# Interface mutations in a minibinder against a HIT family protein

Target, a HIT family protein from the Rhizobium/Agrobacterium group: MNFEDDCIFCRITSRRSPALIVYESTHFICFFPIKPDVYGHILIVSRNHYPDLEHSPPDIGSDLFATVRTLFDRCRKRIQATGFNLLAANGTSAGQSVDHLHFHFLPRLDNDGLDAWPVFPSISPNLTELFELLSGQDGDA

Starting minibinder, 83 residues: GFYALKSEEGRALYILFLEARILVVYYEKGYIKKLTDDATEMIFEFKESYEENKDKGYFTEEELKEIEEVLDKAFSIIKKQNQ

This is the structural model for those sequences.
Amino acid sequence: MNFEDDCIFCRITSRRSPALIVYESTHFICFFPIKPDVYGHILIVSRNHYPDLEHSPPDIGSDLFATVRTLFDRCRKRIQATGFNLLAANGTSAGQSVDHLHFHFLPRLDNDGLDAWPVFPSISPNLTELFELLSGQDGDA
Amino acid sequence: GFYALKSEEGRALYILFLEARILVVYYEKGYIKKLTDDATEMIFEFKESYEENKDKGYFTEEELKEIEEVLDKAFSIIKKQNQ
Repeated sequence: MNFEDDCIFCRITSRRSPALIVYESTHFICFFPIKPDVYGHILIVSRNHYPDLEHSPPDIGSDLFATVRTLFDRCRKRIQATGFNLLAANGTSAGQSVDHLHFHFLPRLDNDGLDAWPVFPSISPNLTELFELLSGQDGDA
Repeated sequence: GFYALKSEEGRALYILFLEARILVVYYEKGYIKKLTDDATEMIFEFKESYEENKDKGYFTEEELKEIEEVLDKAFSIIKKQNQ
């Protein structure tokens, strides 16, 4: 289904709930979140209701990257951003709180005091075993 | 504001206000030292949109005061960097 009545992102993308929409593409509507993480934080939200990336059409990715390029060019020119982070939380283990495909665009400046790369615990994996588990031999995918 | 979301003109002005406020905050925090030509052009677009739309009822008096404060700060930065 491409619309869920009780989904806040569906209501925004269908204009049933208000939002400060800054950009629209073929597959996405981009708007400011109510509770931003950084100055200039933009949500990139799929027009259709897909609960996560796995349920989205495989060709949506080219429009996503074109959208990101457009948003970065705008942020570079209008708010002097020098970089960005593109973040997604896909699934509950990654912290997805709204079951509607979306991405966080976070414009960055040099020395802005933010850290998008958290400190992870040290691990000592067997890289050969990981390589054998995750790569190579299925052949037909 | 809320009423600004009901028109293209009100929404456009409010977005310009938010972009200018971000630049002012960045400048005050020291993240940027001067405005680029493109950012300056956006601030002039903001002023033009404000002058065209301030009397159309898209914003409350309190909201207009906030918009005016950001506009004044943004132009103060432009004037200072041209010295």

## The site

The target presents a stretch of largely nonpolar side chains, including Pro18, Leu20, Val22, Phe32, Tyr39, Ile79 and Leu109. Beside it lie the basic helical residues Arg74, Lys77 and Arg78 and the polar loop residues Gln80, Asn111 and Asp112. The binder lays helix 2 along the nonpolar stretch, with helix 1 near the target's Pro18 and Leu20. The loop after helix 2 runs past the target's Gln80 and Asp112, and helix 3 faces its Lys77 and Arg78.

All structures and binding effects described here are computed, and none is measured. Each mutant is made from, and compared with, the working design, meaning the best design up to that point. Mutations always refer to binder positions.

## Helix 2 beside the target's Ile79

The L23M mutant ranks worse than the starting design. The binder's Leu23, in helix 2, rests against the target's Arg78, Ile79 and Gln80. With methionine, the complex cannot be modelled reliably, so the new contacts are unknown. Methionine is also hydrophobic but is longer and more flexible, which suggests that the compact, branched shape of leucine matters here.

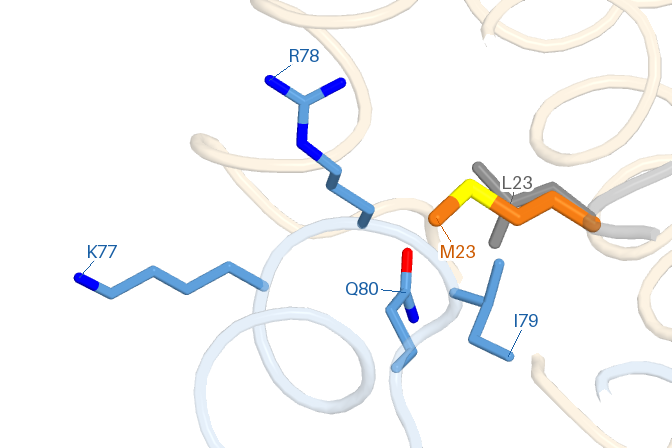
L23M overlaid on the earlier pose near target Lys77, Arg78, Ile79 and Gln80, with the old side chain gray, the new one orange and target residues blue. Each close-up shows one of several predicted models, with close polar atoms joined by dashes; the text follows the consensus of the predictions, so the two can differ.

L23N, at the same position, weakens predicted binding, and its placement on the target is also uncertain. Asparagine roughly keeps the branched outline of leucine but ends in a polar amide, probably a poor partner for the target's Ile79. Taken with methionine, it implies that both shape and nonpolar character count. Leu23 stays.

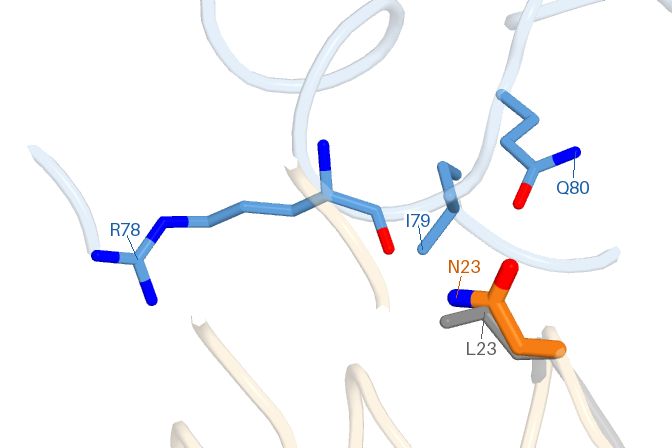
L23N overlaid on the earlier pose, with target Arg78, Ile79 and Gln80.

## The loop between helices 2 and 3

With Y31I, predicted binding is much stronger. The binder's Tyr31 lies against the target's Asn111 and Asp112 and hydrogen-bonds to the Asp112 backbone. Isoleucine gives up that bond and the Asn111 contact, stays beside Asp112 and reaches the target's Leu109. Elsewhere, the binder's Ile32 also gains contact with Leu109, and its Ile15 meets the target's Phe32. The smaller aliphatic side chain may let the loop settle onto a hydrophobic surface that is worth more than an exposed hydrogen bond. This mutant becomes the working design.

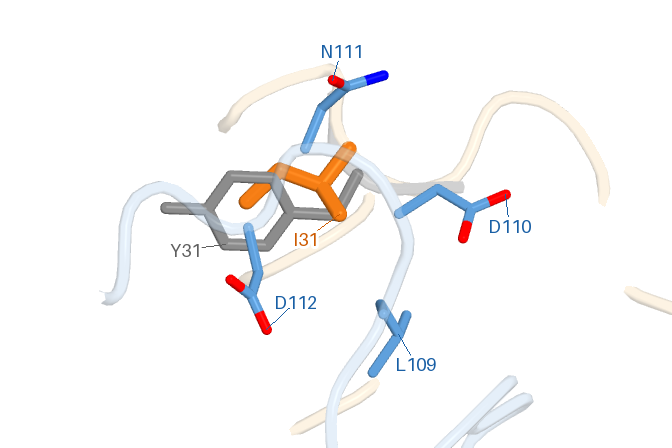
Y31I with target Leu109, Asp110, Asn111 and Asp112.

L35F leaves the ranking essentially unchanged. Both leucine and phenylalanine at this loop position only graze the target's Gln80, so the larger ring finds little extra surface to cover. The binder's Ile32 loses its contact with the target's Leu109, at no evident net cost. The mutation is not kept.

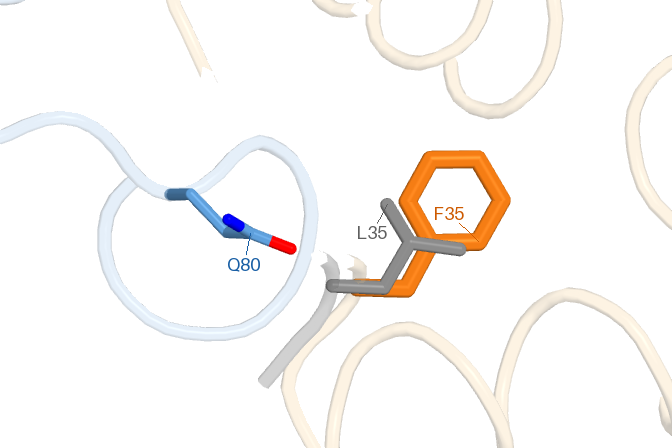
L35F beside target Gln80.

The T36K mutant ranks about level with the working design. The binder's Thr36 touches the target's Gln80 and hydrogen-bonds to it through the backbone, and lysine preserves both interactions. A backbone bond does not require a particular side chain, which probably explains the tolerance of a long, charged replacement. Thr36 is retained.

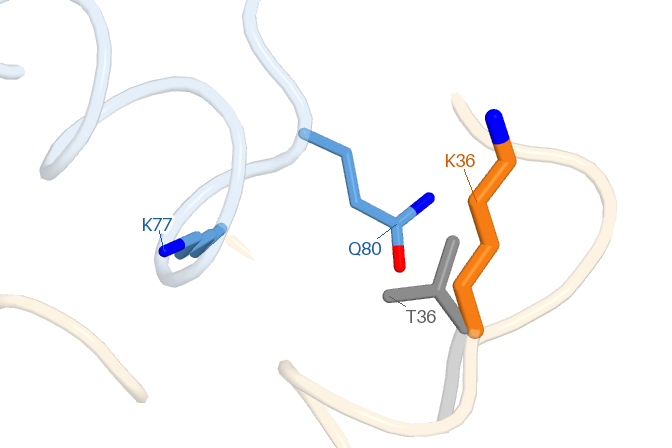
T36K with target Lys77 and Gln80.

## Helix 2 and its neighbors along the nonpolar stretch

L18Y is predicted to stabilize the complex. The binder's Leu18, in helix 2, contacts the target's Phe32, and tyrosine keeps the same partner. An aromatic ring may offer Phe32 a broader surface than leucine does, although the contacts alone do not establish the cause of the gain. Tyr18 joins Ile31 in the working design.

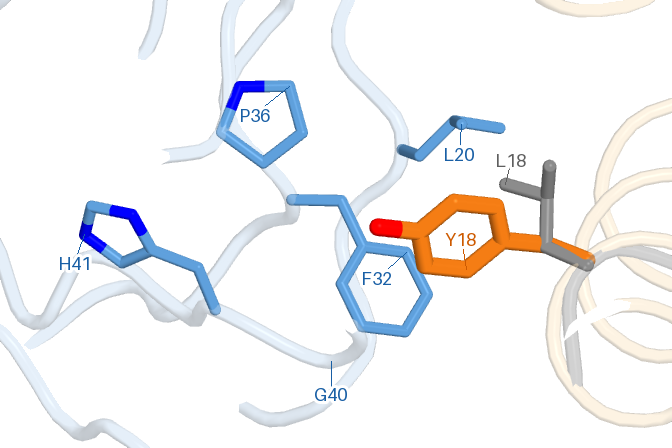
L18Y with target Leu20, Phe32, Pro36, Gly40 and His41.

The double mutant Y18N/I32H ranks far worse. Before the change, the binder's Tyr18 meets the target's Phe32, while its loop residue Ile32 sits against the target's Gln80 and Leu109. Afterward, no dependable binding geometry emerges. Both mutations put more polar side chains against hydrophobic partners, so either could be responsible, and neither is carried forward.

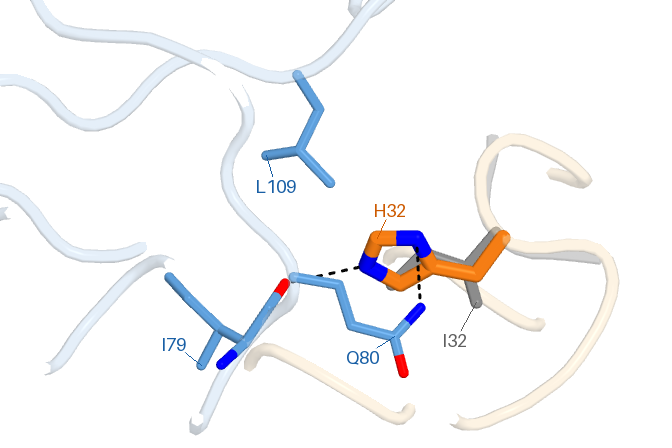
I32H with target Ile79, Gln80 and Leu109.

When L23M is made in the current working design, predicted binding is much weaker. The binder's Leu23 now contacts the target's Ile79 and Gln80, and the methionine mutant again has no trustworthy placement. The gains at binder positions 18 and 31 do not make this position more forgiving, consistent with a need for the shape of leucine.

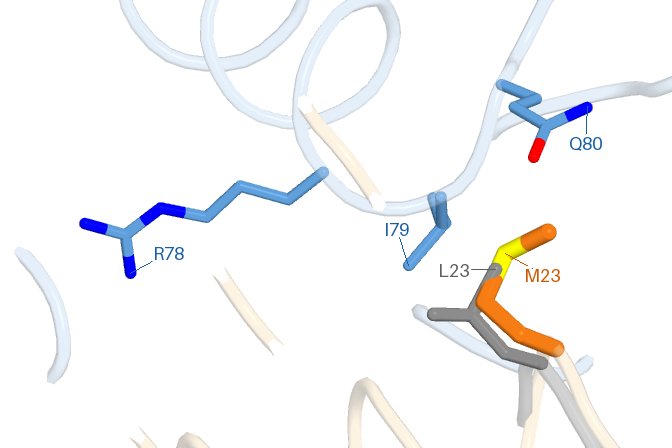
L23M with target Arg78, Ile79 and Gln80.

R11N is predicted to destabilize the complex greatly. The binder's Arg11, early in helix 2, is close to the like-charged target Arg15 in the starting model, but in the working design it leans on the target's Leu20. The asparagine mutant's position on the target is unresolved. The long aliphatic stem of arginine may cover Leu20 in a way that a short amide cannot, and asparagine is also less favorable in a helix. Arg11 remains.

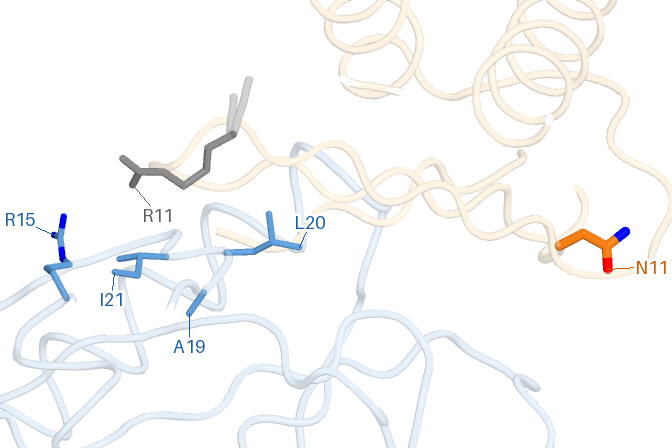
R11N overlaid on the earlier pose, with target Arg15, Ala19, Leu20 and Ile21.

## The Leu20 patch, the arginine edge and the surface between

The L5Y mutant ranks far below the working design. The binder's Leu5, in helix 1, touches the target's Pro18 and Leu20, and tyrosine touches both as well. However, the binder's Ile15 loses its own contact with Leu20. The bulky ring may push helix 2 away from this patch, though that single change is a thin explanation for so large a drop. Leucine is kept.

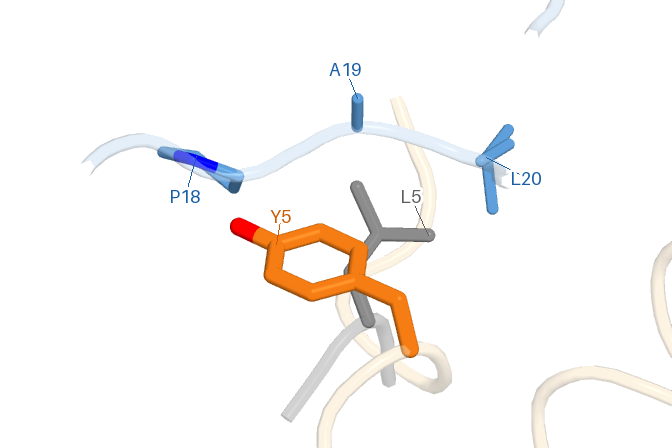
L5Y with target Pro18, Ala19 and Leu20.

Predicted binding falls sharply with E19Q. The binder's Glu19, in helix 2, forms salt bridges with the target's Arg74 and Arg78 and lies along Arg78 and Ile79. Glutamine is nearly the same size but neutral, and the mutant cannot be placed with confidence. The likeliest inference is that these arginines need a negative charge opposite them, and Glu19 stays.

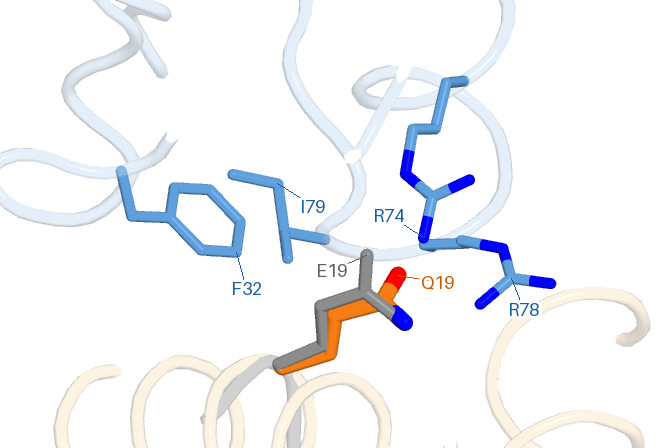
E19Q overlaid on the earlier pose, with target Phe32, Arg74, Arg78 and Ile79.

E45D also ranks far worse. The binder's Glu45 extends from helix 3 to form a salt bridge with the target's Arg78. Aspartate keeps the charge, yet the modelled complex is too uncertain to show its contacts. Its shorter side chain holds the carboxylate nearer the backbone and is less suited to a helix, so it may disturb the local structure. The mutation is discarded.

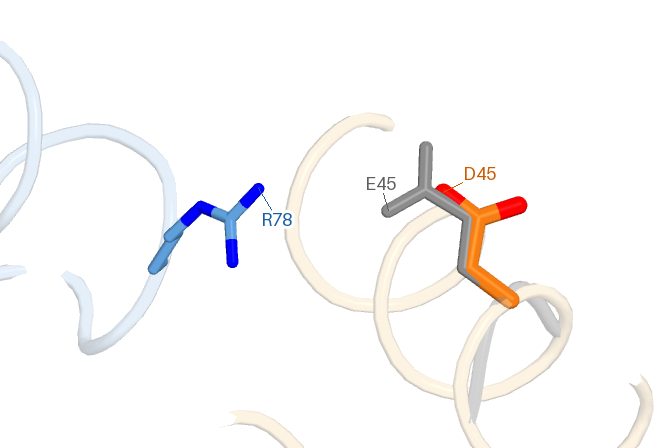
E45D overlaid on the earlier pose beside target Arg78.

Together, L23M and V25F are predicted to destabilize the complex severely. In the working design, the binder's Leu23 meets the target's Ile79 and Gln80, and its Val25 meets the target's Tyr39. The double mutant yields no reliable arrangement. Because L23M alone causes a large loss in this background, the result says little about phenylalanine at position 25. Neither mutation is kept.

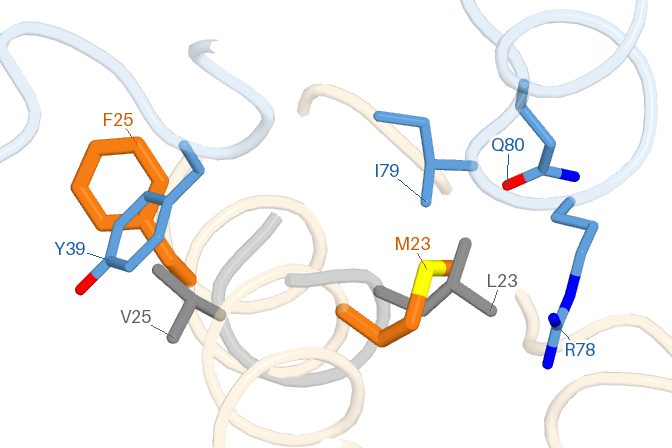
L23M and V25F with target Tyr39, Arg78, Ile79 and Gln80.

L5V has no appreciable effect on predicted binding. The shorter valine no longer makes steady contact with the target's Pro18 and Leu20, while the binder's Tyr3 picks up a contact with the target's Ile34. The contacts of Leu5 thus appear dispensable or replaceable, and the penalty for tyrosine more likely reflects excess bulk. The working design keeps Leu5.

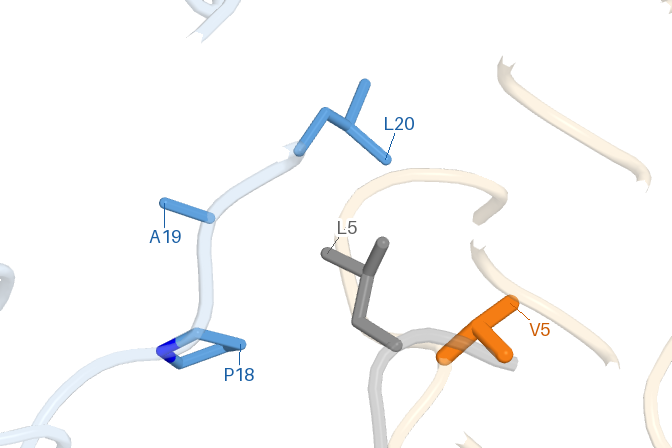
L5V with target Pro18, Ala19 and Leu20.

For I15Y combined with L23A, predicted binding is far weaker. The binder's Ile15 nestles among the target's Leu20, Val22 and Phe32, and its Leu23 covers the target's Ile79 and Gln80. The mutant's binding mode is undetermined. Tyrosine could crowd the first site and alanine could leave a gap at the second, but the two effects cannot be separated. Both original residues remain.

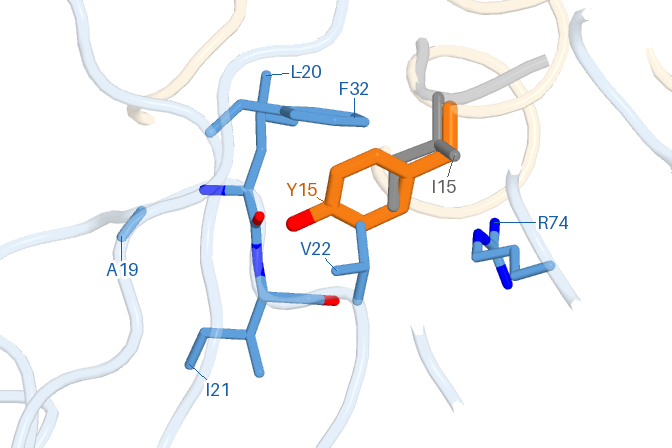
I15Y overlaid on the earlier pose, with target Ala19, Leu20, Ile21, Val22, Phe32 and Arg74.

The E45Q mutant ranks about the same as the working design. Glutamine loses the salt bridge to the target's Arg78 and only brushes that residue. The charge at binder position 45 therefore seems unnecessary, unlike that at position 19. Since glutamine is tolerated and aspartate is not, length or helix compatibility is the more plausible requirement. Glu45 is retained.

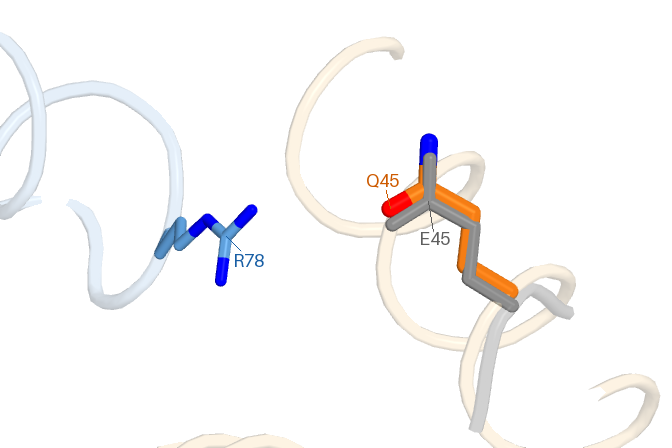
E45Q beside target Arg78.

F2L together with Y14F ranks better. Binder position 2, in helix 1, has no persistent target contact as either phenylalanine or leucine. At position 14, in helix 2, phenylalanine keeps the contact that tyrosine makes with the target's Leu20, and the binder's Glu19 gains a contact with the target's Phe32. Removing the hydroxyl may suit the nonpolar patch, while Leu2 could act through the binder's own fold, so neither can be credited alone. Both are carried forward.

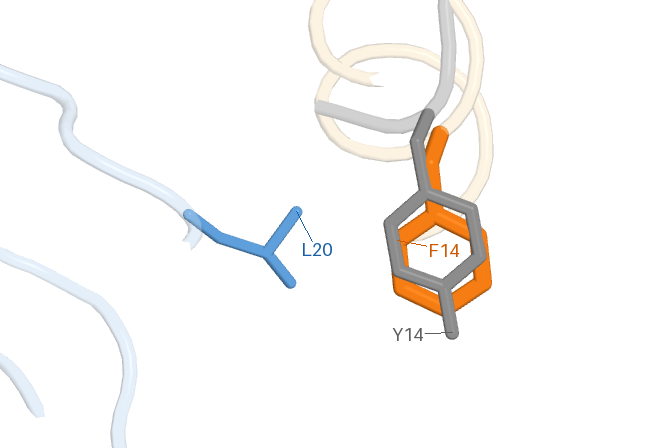
Y14F beside target Leu20.

## The assembled interface

The best design overall carries F2L, Y14F, L18Y and Y31I. It ranks far better than the starting design, and its interface is predicted with confidence. In this model, the binder's Tyr18 also hydrogen-bonds to the backbone of the target's Gly40.

Its sequence is: GLYALKSEEGRALFILFYEARILVVYYEKGIIKKLTDDATEMIFEFKESYEENKDKGYFTEEELKEIEEVLDKAFSIIKKQNQ

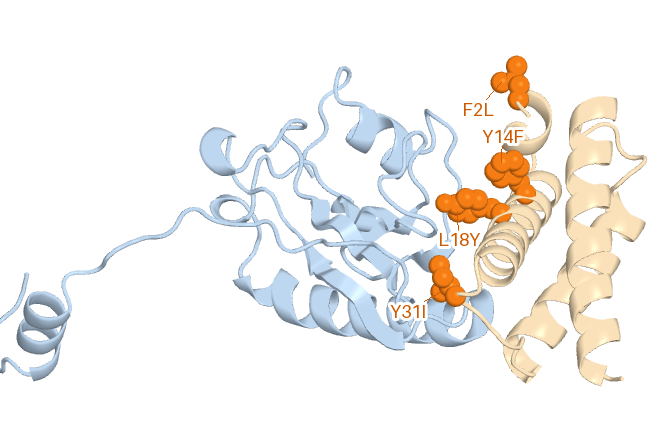
The final complex, with the target pale blue, the binder pale orange and the side chains that differ from the start shown as orange spheres.

## What this target wants from a binder

The predictions favor a largely hydrophobic helix face with closely matched side chains. The best-supported choices on the binder are leucine at 23 against the target's Ile79 and Gln80, tyrosine at 18 against its Phe32, and isoleucine at loop position 31 against its Leu109. They also favor glutamate at 19, facing the target's Arg74 and Arg78, and the long arginine at 11, over its Leu20.

The binder's Phe14, Ile15, Ile22, Val25, Tyr26 and Ile32 complete the modelled nonpolar surface, though their separate contributions are untested. Backbone hydrogen bonds from binder residues 34 and 36 engage the target's Gln80, and the side chains at 35 and 36 appear to allow some freedom.

The predictions disfavor methionine or asparagine at binder position 23, neutral glutamine at 19 and short asparagine at 11. Position 5 accepts leucine or valine but not bulky tyrosine, and position 45 accepts glutamate or glutamine but not the shorter aspartate.